The target is a MerR family transcriptional regulator from Pseudomonadota, and the sequence used may be a single domain of it. The site is a largely helical surface, with adjoining strand and loop segments, where a hydrophobic patch is bordered by charged side chains, many of them basic.

Target sequence: MARISNSKVQTIRYYEQIGLLPAPERTPGNQRIYRQAHLDRLGFIRHSRELGFSLEQIKEILALSDDPGQPCATVDQIARRHLLEVESRIERLQSMGRELKRMLNQCSGNKVADCRIIEALSNHQFSRPDEPVSDRKPPPPHRSA

Starting design, a 63-residue minibinder: PSELVLNEPQLARFMRFLEYLDEFDVNFSDDIAIEIFKFAFENNDDDDFTPEEFMEIIERFLA

The two are predicted to dock like this:
């Protein structure tokens, strides 16, 4: 039996080991205690991962935030590199949005067999961050309202 | 006793709670999500945190 909570406990301990989470306080019985700062950090990590940052990039950002003695030029260099990656991911998300809009506008059939959404998903037409937009055959002309 | 104190399984439940927010497209800020989690804070094992429990927590908070 795979326990979802055991997987998350292993993730928490991994984050502690690699420095993403600060070391927890301990009870007299040597059990870990977590506080608001740990919840805030997990929220930050989750949002950053949703934006496509790797754990290494997140760790780099957090290490700078945790050490205010770091030179500002170092922070600027790391932030600019991450900005370029964010901009690349924004472009990929916009491309996905455009494709979904095309699929919705092209759905003219009453049956799944005629559905352009199913066809597009089967053809794997979404662009990846580092790939050009794939060349698709234009759909047949039809009047949509 | 106003400050939240969690053991490790309870922090793991918070991680799962955040994942459910994303899965069900519930757009709360982190501050609100933490407040909802604190409102429904439980000492239960994280093995039992289900989508049904998540929905119950949301419904109780909004009631």
């Amino acid at each position: 039996m795979a326990r979802i909570s055991n997987s998350k406990v292993q993730t928490i301990r991994y984050y502690e080991q690699i420095g993403l989470l600060p070391a927890p306080e301990r009870t007299p019985g040597n059990q870990r205690i977590y506080r608001q700062a740990h919840l805030d950090r997990l929220g930050f990590i989750r949002h950053s991962r949703e934006l496509g940052f790797s754990l290494e990039q997140i760790k780099e950002i957090l290490a700078l935030s945790d050490d205010p003695g770091q030179p500002c030029a170092t922070v600027d260099q790391i932030a600019r590199r991450h900005l370029l990656e964010v901009e690349s991911r924004i472009e990929r998300l916009q491309s996905m949005g455009r494709e979904l809009k095309r699929m919705l506008n092209q759905c003219s059939g009453n049956k799944v067999a005629d559905c352009r959404i199913i066809e597009a998903l089967s053809n794997h037409q979404f662009s990846r961050p580092d790939e050009p937009v794939s060349d698709r055959k234009p759909p047949p002309p039809h009047r949509s309202a | 006793p106003s400050e939240l104190v969690l053991n490790e399984p309870q922090l793991a439940r918070f991680m799962r709670f955040l994942e459910y927010l994303d899965e069900f497209d519930v757009n709360f800020s982190d501050d609100i999500a933490i407040e909802i989690f604190k409102f429904a804070f439980e000492n239960n094992d994280d093995d039992d945190f289900t989508p049904e429990e998540f929905m119950e927590i949301i419904e109780r908070f909004l009631a």

All structures and outcomes here come from computational prediction, and none is measured in an experiment.

In the starting model, binder Leu11, Phe14, Met15 and Leu18 in helix 1 cover the patch formed by target Ile12, Tyr34, Leu39 and Leu42. Binder Leu6 pairs its backbone with that of target Tyr34, and helix 2 reaches target Gln36, Leu39 and Gly43. This is the first working design, and each new design is built from and compared with the working design at that point.

Phe14Ile/Leu18Glu/Asp30Ser lowers computed binding. Beforehand, binder Phe14 lies against target Leu39 and Leu42, binder Leu18 against target Leu42 and Arg46, and binder Asp30 hydrogen-bonds to target His47. The variant cannot be placed reliably. Poorer cover of the target's leucines is a plausible cause, but the three effects cannot be separated.

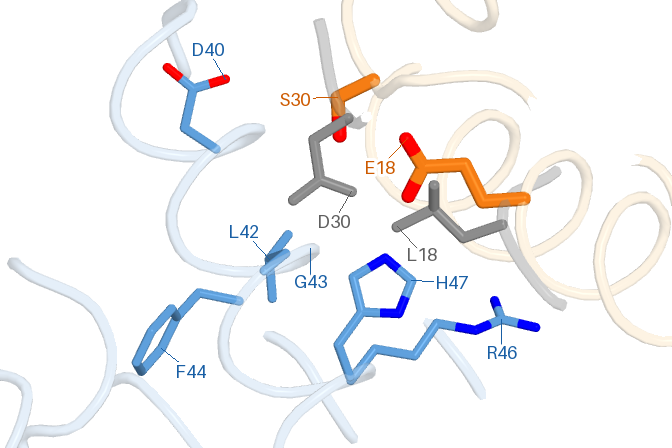
Leu18Glu and Asp30Ser near target Leu42, Gly43, Arg46 and His47, with old side chains gray, new ones orange and target residues blue. Each close-up shows one of several predicted models, with close polar atoms joined by dashes; only those that persist from model to model count as bonds in the text.

With Glu8Lys, computed binding drops sharply. Binder Glu8, in helix 1, forms salt bridges with target Arg13 and Arg32 and rests against target Val9 and Tyr34. No dependable complex emerges with lysine, which probably turns attraction to the arginines into repulsion.

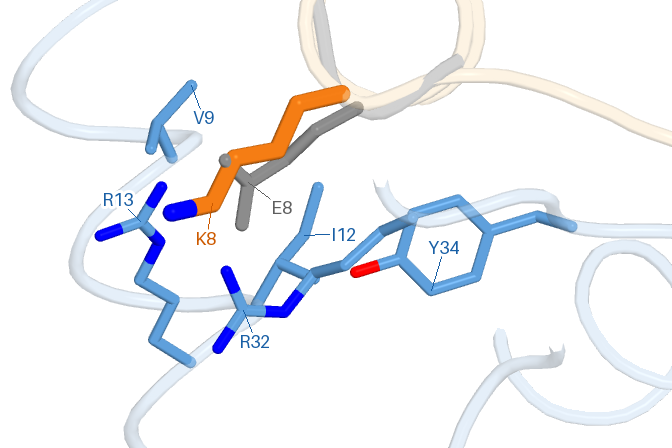
Glu8Lys, overlaid on the earlier pose, beside target Arg13, Arg32 and Tyr34.

Glu3Trp also sends computed binding far down. Binder Glu3, in the N-terminal loop, only grazes target Arg35, and the variant's placement is uncertain. An acid may suit this basic neighbour better than a bulky ring does, but so light a contact does not explain the size of the loss.

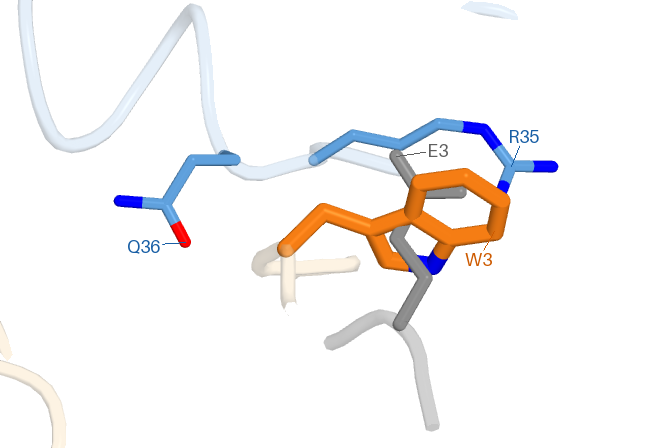
Glu3Trp, overlaid on the earlier pose, beside target Arg35 and Gln36.

Computed binding goes up with Glu19Asp, which enters the working design. Both the old and the new side chain form a salt bridge from binder helix 1 to target Lys8. Aspartate is one methylene shorter and may hold that pairing with less loss of flexibility, although the contacts themselves show no difference.

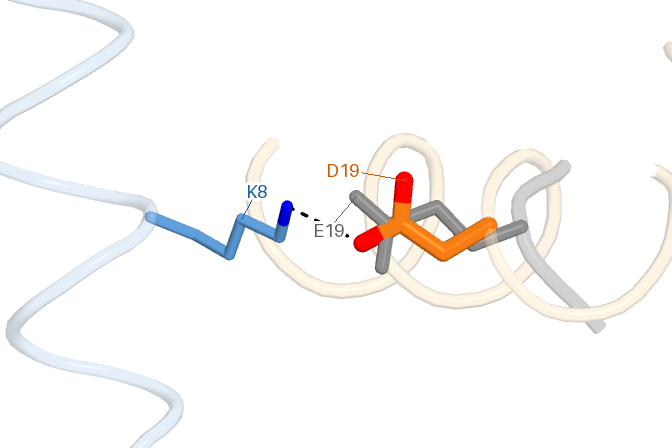
Glu19Asp beside target Lys8.

Asp19Lys/Phe37Ile/Asp48Ile brings a large fall in computed binding. In the working design, binder Asp19 pairs with target Lys8, binder Phe37 in helix 2 touches target Leu39, and binder loop residue Asp48 brushes target Ser5. The variant has no well-defined binding mode. Setting a lysine opposite target Lys8 is a likely contributor, though it is not tested alone.

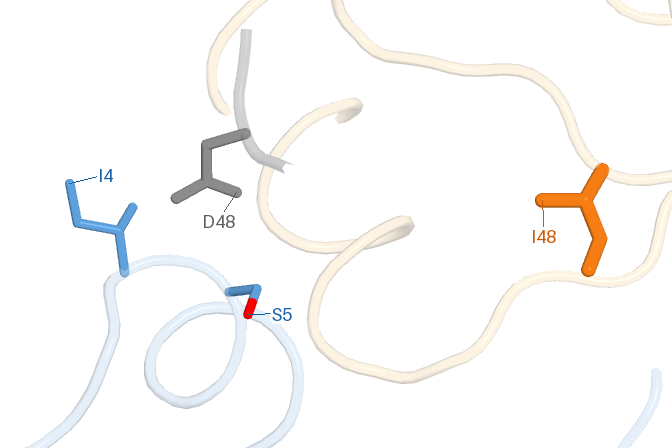
Asp48Ile, overlaid on the earlier pose, near target Ile4 and Ser5.

Lys38Gln takes computed binding down steeply. Binder Lys38, in helix 2, hydrogen-bonds to target Gln36, and the complex is no longer predicted with confidence after the mutation. Glutamine can also form hydrogen bonds, so lysine's reach or charge may be what matters, but this contact hardly accounts for so large a change.

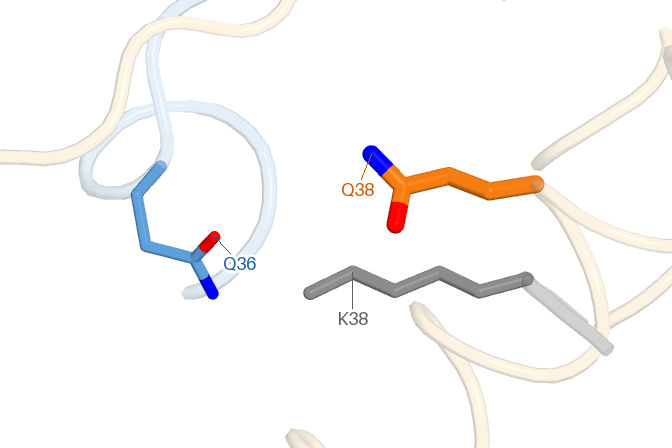
Lys38Gln beside target Gln36.

Under Glu8Asp, computed binding is far lower. The binder's glutamate bridges target Arg13 and Arg32, whereas the aspartate variant yields no trustworthy arrangement. Since the charge is preserved, length appears to matter, perhaps for reaching both arginines while lying against target Val9 and Tyr34. The shortening that helps at binder position 19 is costly here.

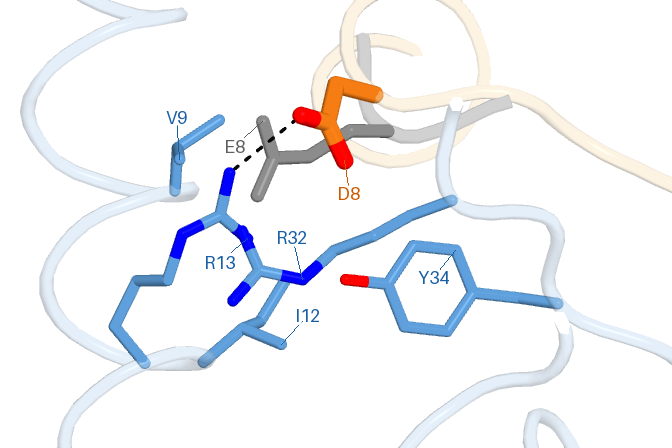
Glu8Asp among target Val9, Arg13, Arg32 and Tyr34.

Leu11Ile/Lys38Gln/Asp48Gln reduces computed binding. Binder Leu11 sits among target Ile12, Tyr34, Leu39 and Leu42, where a β-branched isomer might fit less well. The design also replaces the lysine that bonds to target Gln36 and the aspartate near target Ser5, and its new contacts cannot be read reliably. Because Lys38Gln is damaging alone, the loss says little about the other two mutations.

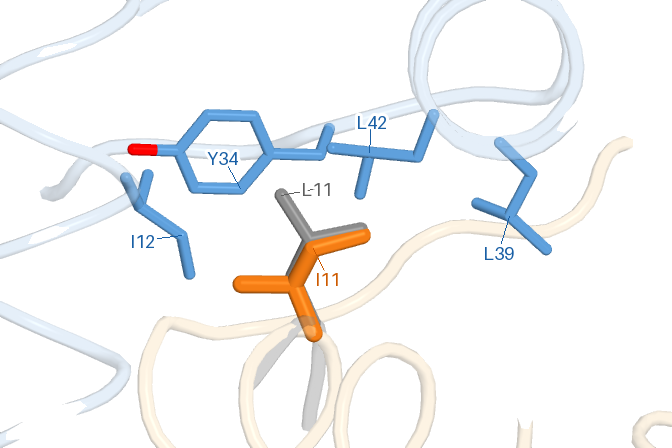
Leu11Ile, overlaid on the earlier pose, among target Ile12, Tyr34, Leu39 and Leu42.

Computed binding falls a long way with Glu8Phe/Phe14Leu/Leu18Pro. These mutations remove the acid that pairs with target Arg13 and Arg32, shrink the side chain over target Leu39 and Leu42, and put proline where leucine meets target Leu42 and Arg46. Proline lacks a backbone amide hydrogen and may distort helix 1. The prediction settles on no clear complex, and any of the three could contribute.

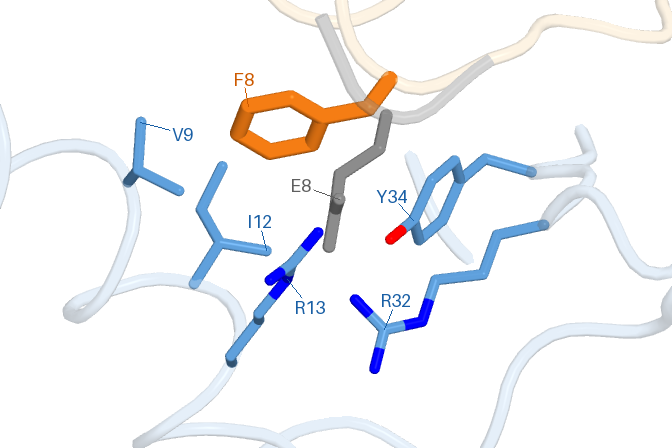
Glu8Phe near target Val9, Arg13, Arg32 and Tyr34.

Pro1Ser/Arg16Glu/Asp46Gly raises computed binding, and all three mutations are carried forward. In helix 1, binder Arg16 leans on target Ile4, whereas the new Glu16 hydrogen-bonds to the backbone of target Ser5. Binder loop positions 1 and 46 have no lasting target contact before or after. Elsewhere, binder Val5 loses touch with target Ile33, and binder Leu18 with target Leu42. The new bond, or removal of a positive charge near target Lys8, could explain the gain, but Arg16Glu is not isolated.

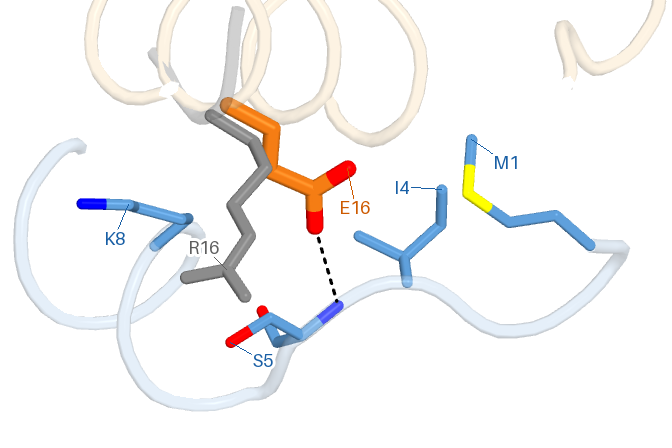
Arg16Glu near target Ile4, Ser5 and Lys8.

Ser2Pro leaves computed binding about level and is not kept. Neither residue engages the target steadily from this position in the binder's N-terminal loop, which fits the lack of effect.

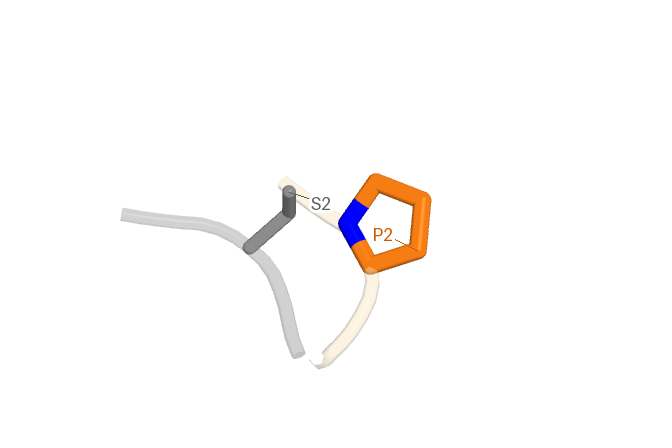
Ser2Pro, with no target residue close enough to be drawn.

With Asp22Glu/Asp30Asn/Ile36Ala, computed binding rises, giving a new working design. Both binder aspartates form salt bridges with target Arg46 beforehand. The longer Glu22 in binder helix 1 keeps its bridge and also lies along the arginine. Binder Asn30 in helix 2 trades its bridge for hydrogen bonds to target Arg46 and the backbone of target Gly43, while binder position 36 stays out of steady contact. A better fit around the arginine is a reasonable inference, though the gain belongs to the set.

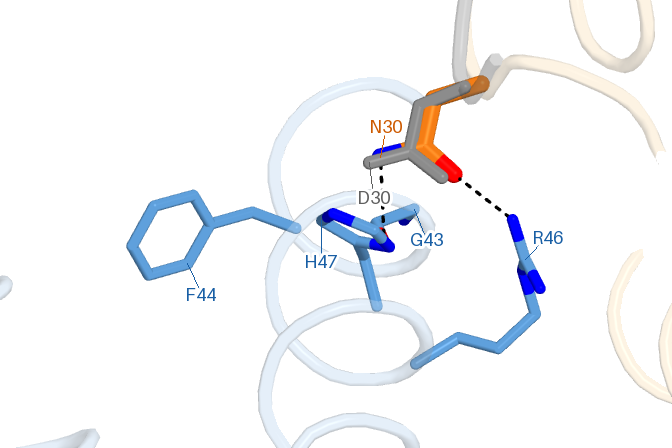
Asp30Asn near target Gly43, Arg46 and His47.

Ala12Gln/Leu18Asp/Phe28Asp moves computed binding down. Binder Gln12 keeps alanine's contact with target Lys8 and adds a hydrogen bond to the backbone of target Val9, and binder Asp18 adds a salt bridge to its existing neighbour, target Arg46. However, binder loop position 28 loses that arginine, and binder Leu11 parts from target Leu39. The new polar bonds may not repay the loss of nonpolar contact and the cost of stripping water from polar groups.

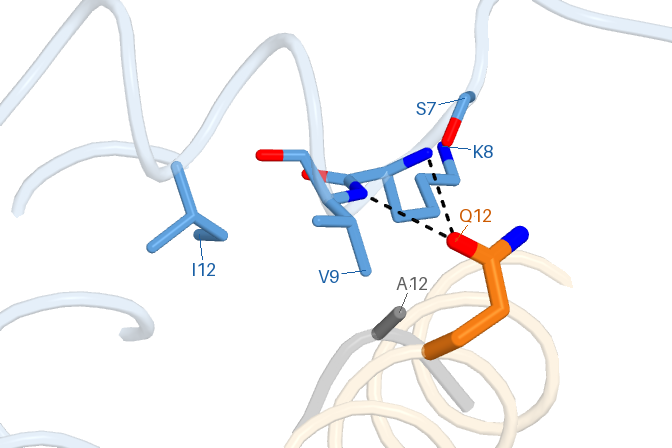
Ala12Gln near target Lys8, Val9 and Ile12.

Computed binding hardly moves with Gln10Glu/Phe28Leu/Ala36Val, so the working design stands. Binder helix positions 10 and 36 have no persistent target partner in either form. Binder Leu28 gives up phenylalanine's contact with target Arg46, and binder Asp31 comes near the like-charged target Asp40. The aromatic contact thus seems dispensable, at least in this combination.

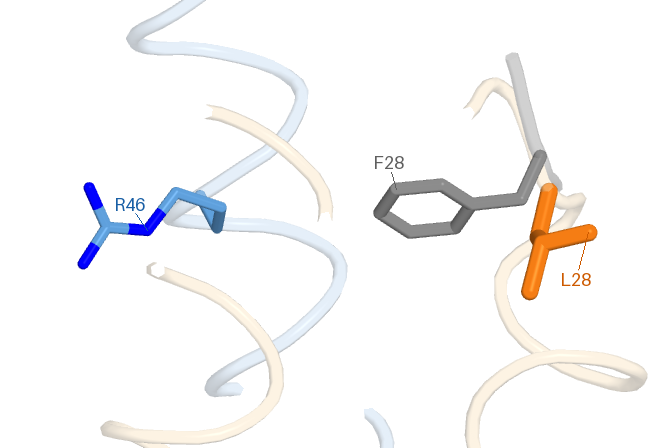
Phe28Leu near target Arg46.

Glu16Gln gives much the same computed binding and is set aside. Binder Glu16 lies against target Lys8 in the current model, while the glutamine touches target Ile4. Binder Glu22 and Asn30 also lose some contact with target Arg46 and Gly43, respectively. A negative charge at binder position 16 therefore appears unnecessary.

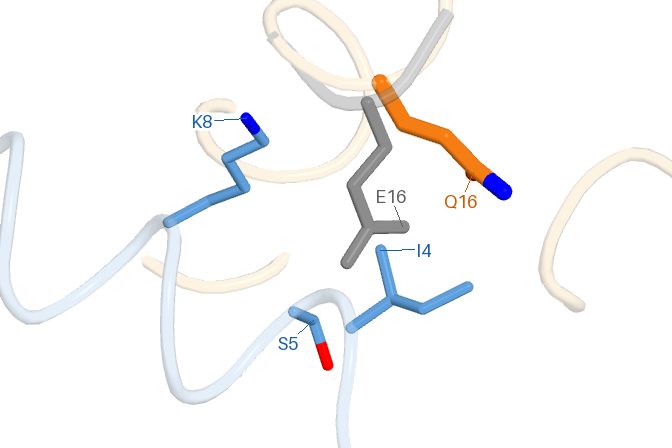
Glu16Gln near target Ile4, Ser5 and Lys8.

After Ala63Gln, computed binding is essentially unchanged, and the alanine stays. The binder's C-terminal residue makes no consistent target contact in either form. Binder Glu22 fits less closely against target Arg46, without evident cost.

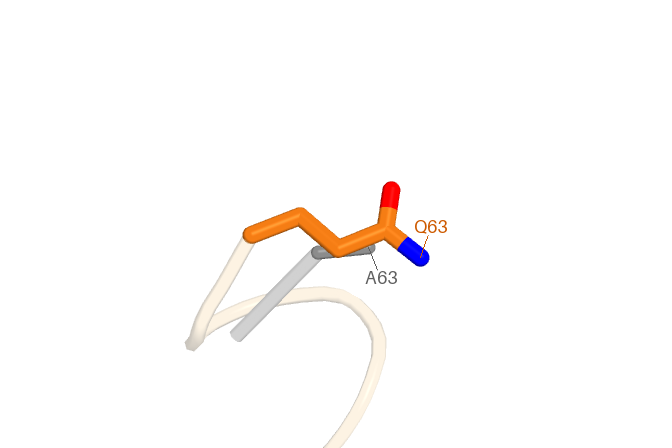
Ala63Gln, with no target residue near enough to appear.

Phe41Leu lifts computed binding and is adopted. Neither side chain at this position in binder helix 2 is in steady contact with the target, but the interface shifts. Binder Glu3 and Val5 settle against target Arg35, and the valine also regains target Ile33. Meanwhile, binder Glu8, Leu11 and Phe14 lose close packing with target Arg13, Leu39 and Leu42, respectively. The effect is presumably indirect, perhaps through the binder's internal packing.

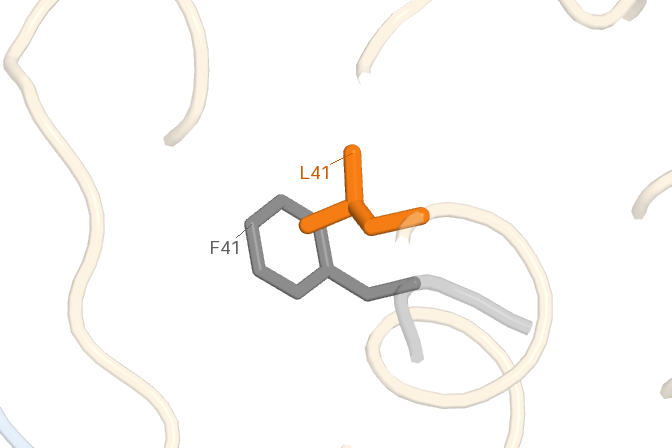
Phe41Leu, with no target residue within drawing distance.

Glu3Ala/Glu8Asp/Glu22Met drives computed binding far down. Binder Ala3 loses a salt bridge to target Arg35 and a hydrogen bond to the backbone of target Gln36. Binder Asp8 still bridges target Arg13 and gains a hydrogen bond to target Tyr34, but now only touches target Arg32. Binder Met22 exchanges the bridge to target Arg46 for contact with target Glu50. Lost arginine pairing is the likely common cause, and Glu8Asp alone is already harmful in an earlier design.

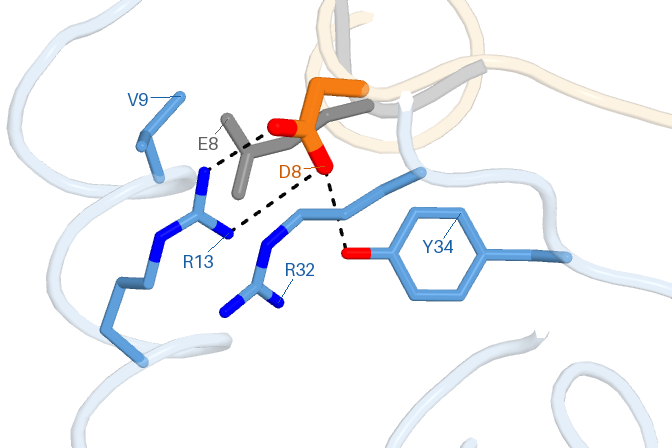
Glu8Asp beside target Val9, Arg13, Arg32 and Tyr34.

Computed binding goes down with Glu8Leu/Glu16Asp/Asn30Arg. Binder Leu8 nestles against target Val9, Ile12 and Tyr34 but cannot bridge target Arg13 and Arg32. Binder Asp16 keeps a hydrogen bond to target Ser5, loses the one to its backbone and pairs with target Lys8. Binder Arg30 touches target Asp40 without asparagine's hydrogen bond. Helix 1 regains contact with the target's leucines, while the N-terminal loop loosens from target Arg35 and Gln36. The added nonpolar contact apparently fails to offset these losses, though no single mutation can be blamed.

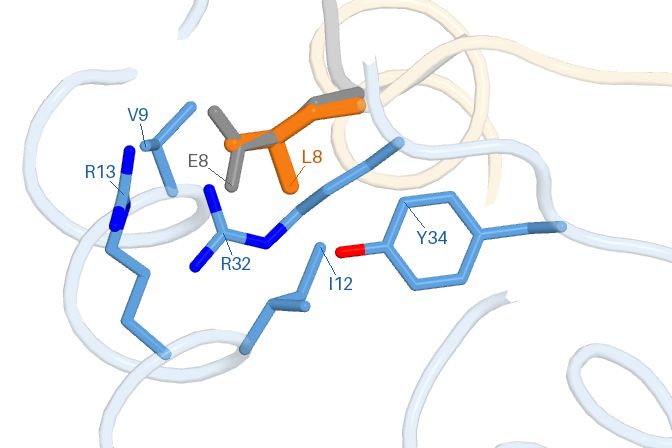
Glu8Leu among target Val9, Ile12, Arg13, Arg32 and Tyr34.

The best design overall carries Pro1Ser/Arg16Glu/Glu19Asp/Asp22Glu/Asp30Asn/Ile36Ala/Phe41Leu/Asp46Gly. Its computed binding is far above that of the starting design, and its interface is predicted with confidence.

Final sequence: SSELVLNEPQLARFMEFLDYLEEFDVNFSNDIAIEAFKFALENNDGDDFTPEEFMEIIERFLA

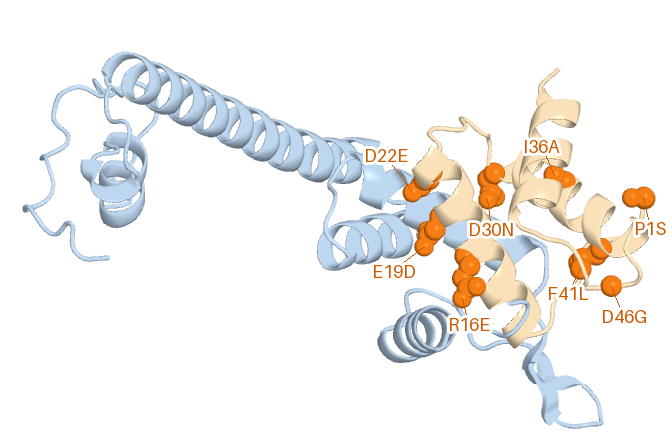
The whole final complex, with the target pale blue, the binder pale orange and side chains that differ from the start as orange spheres.

The predictions favor a binder with a nonpolar centre and well-placed acids around it. Binder Leu4, Leu6, Phe14 and Ile34 gather around target Leu39, binder Leu11 and Met15 cover target Ile12 and Leu42, and the backbone of binder Leu6 pairs with target Tyr34. The clearest preference is for glutamate at binder position 8, long enough to bridge target Arg13 and Arg32. Single mutations also support binder Glu3 near target Arg35, binder Asp19 opposite target Lys8, and binder Lys38 and Leu41, although contacts explain these last two poorly. Binder Glu22 beside target Arg46 and binder Asn30 beside target Asp40 and Gly43 are favored as part of a group, while binder position 16 accepts glutamate or glutamine.

The predictions disfavor shortening or reversing the acid at binder position 8, tryptophan at position 3 and glutamine at position 38. Combinations that make binder position 8 nonpolar, put lysine at position 19, or replace Leu18 with an acid or proline also lower computed binding. Added contacts do not by themselves improve the prediction, particularly when they come at the expense of salt bridges to the target's arginines or cover over its hydrophobic patch.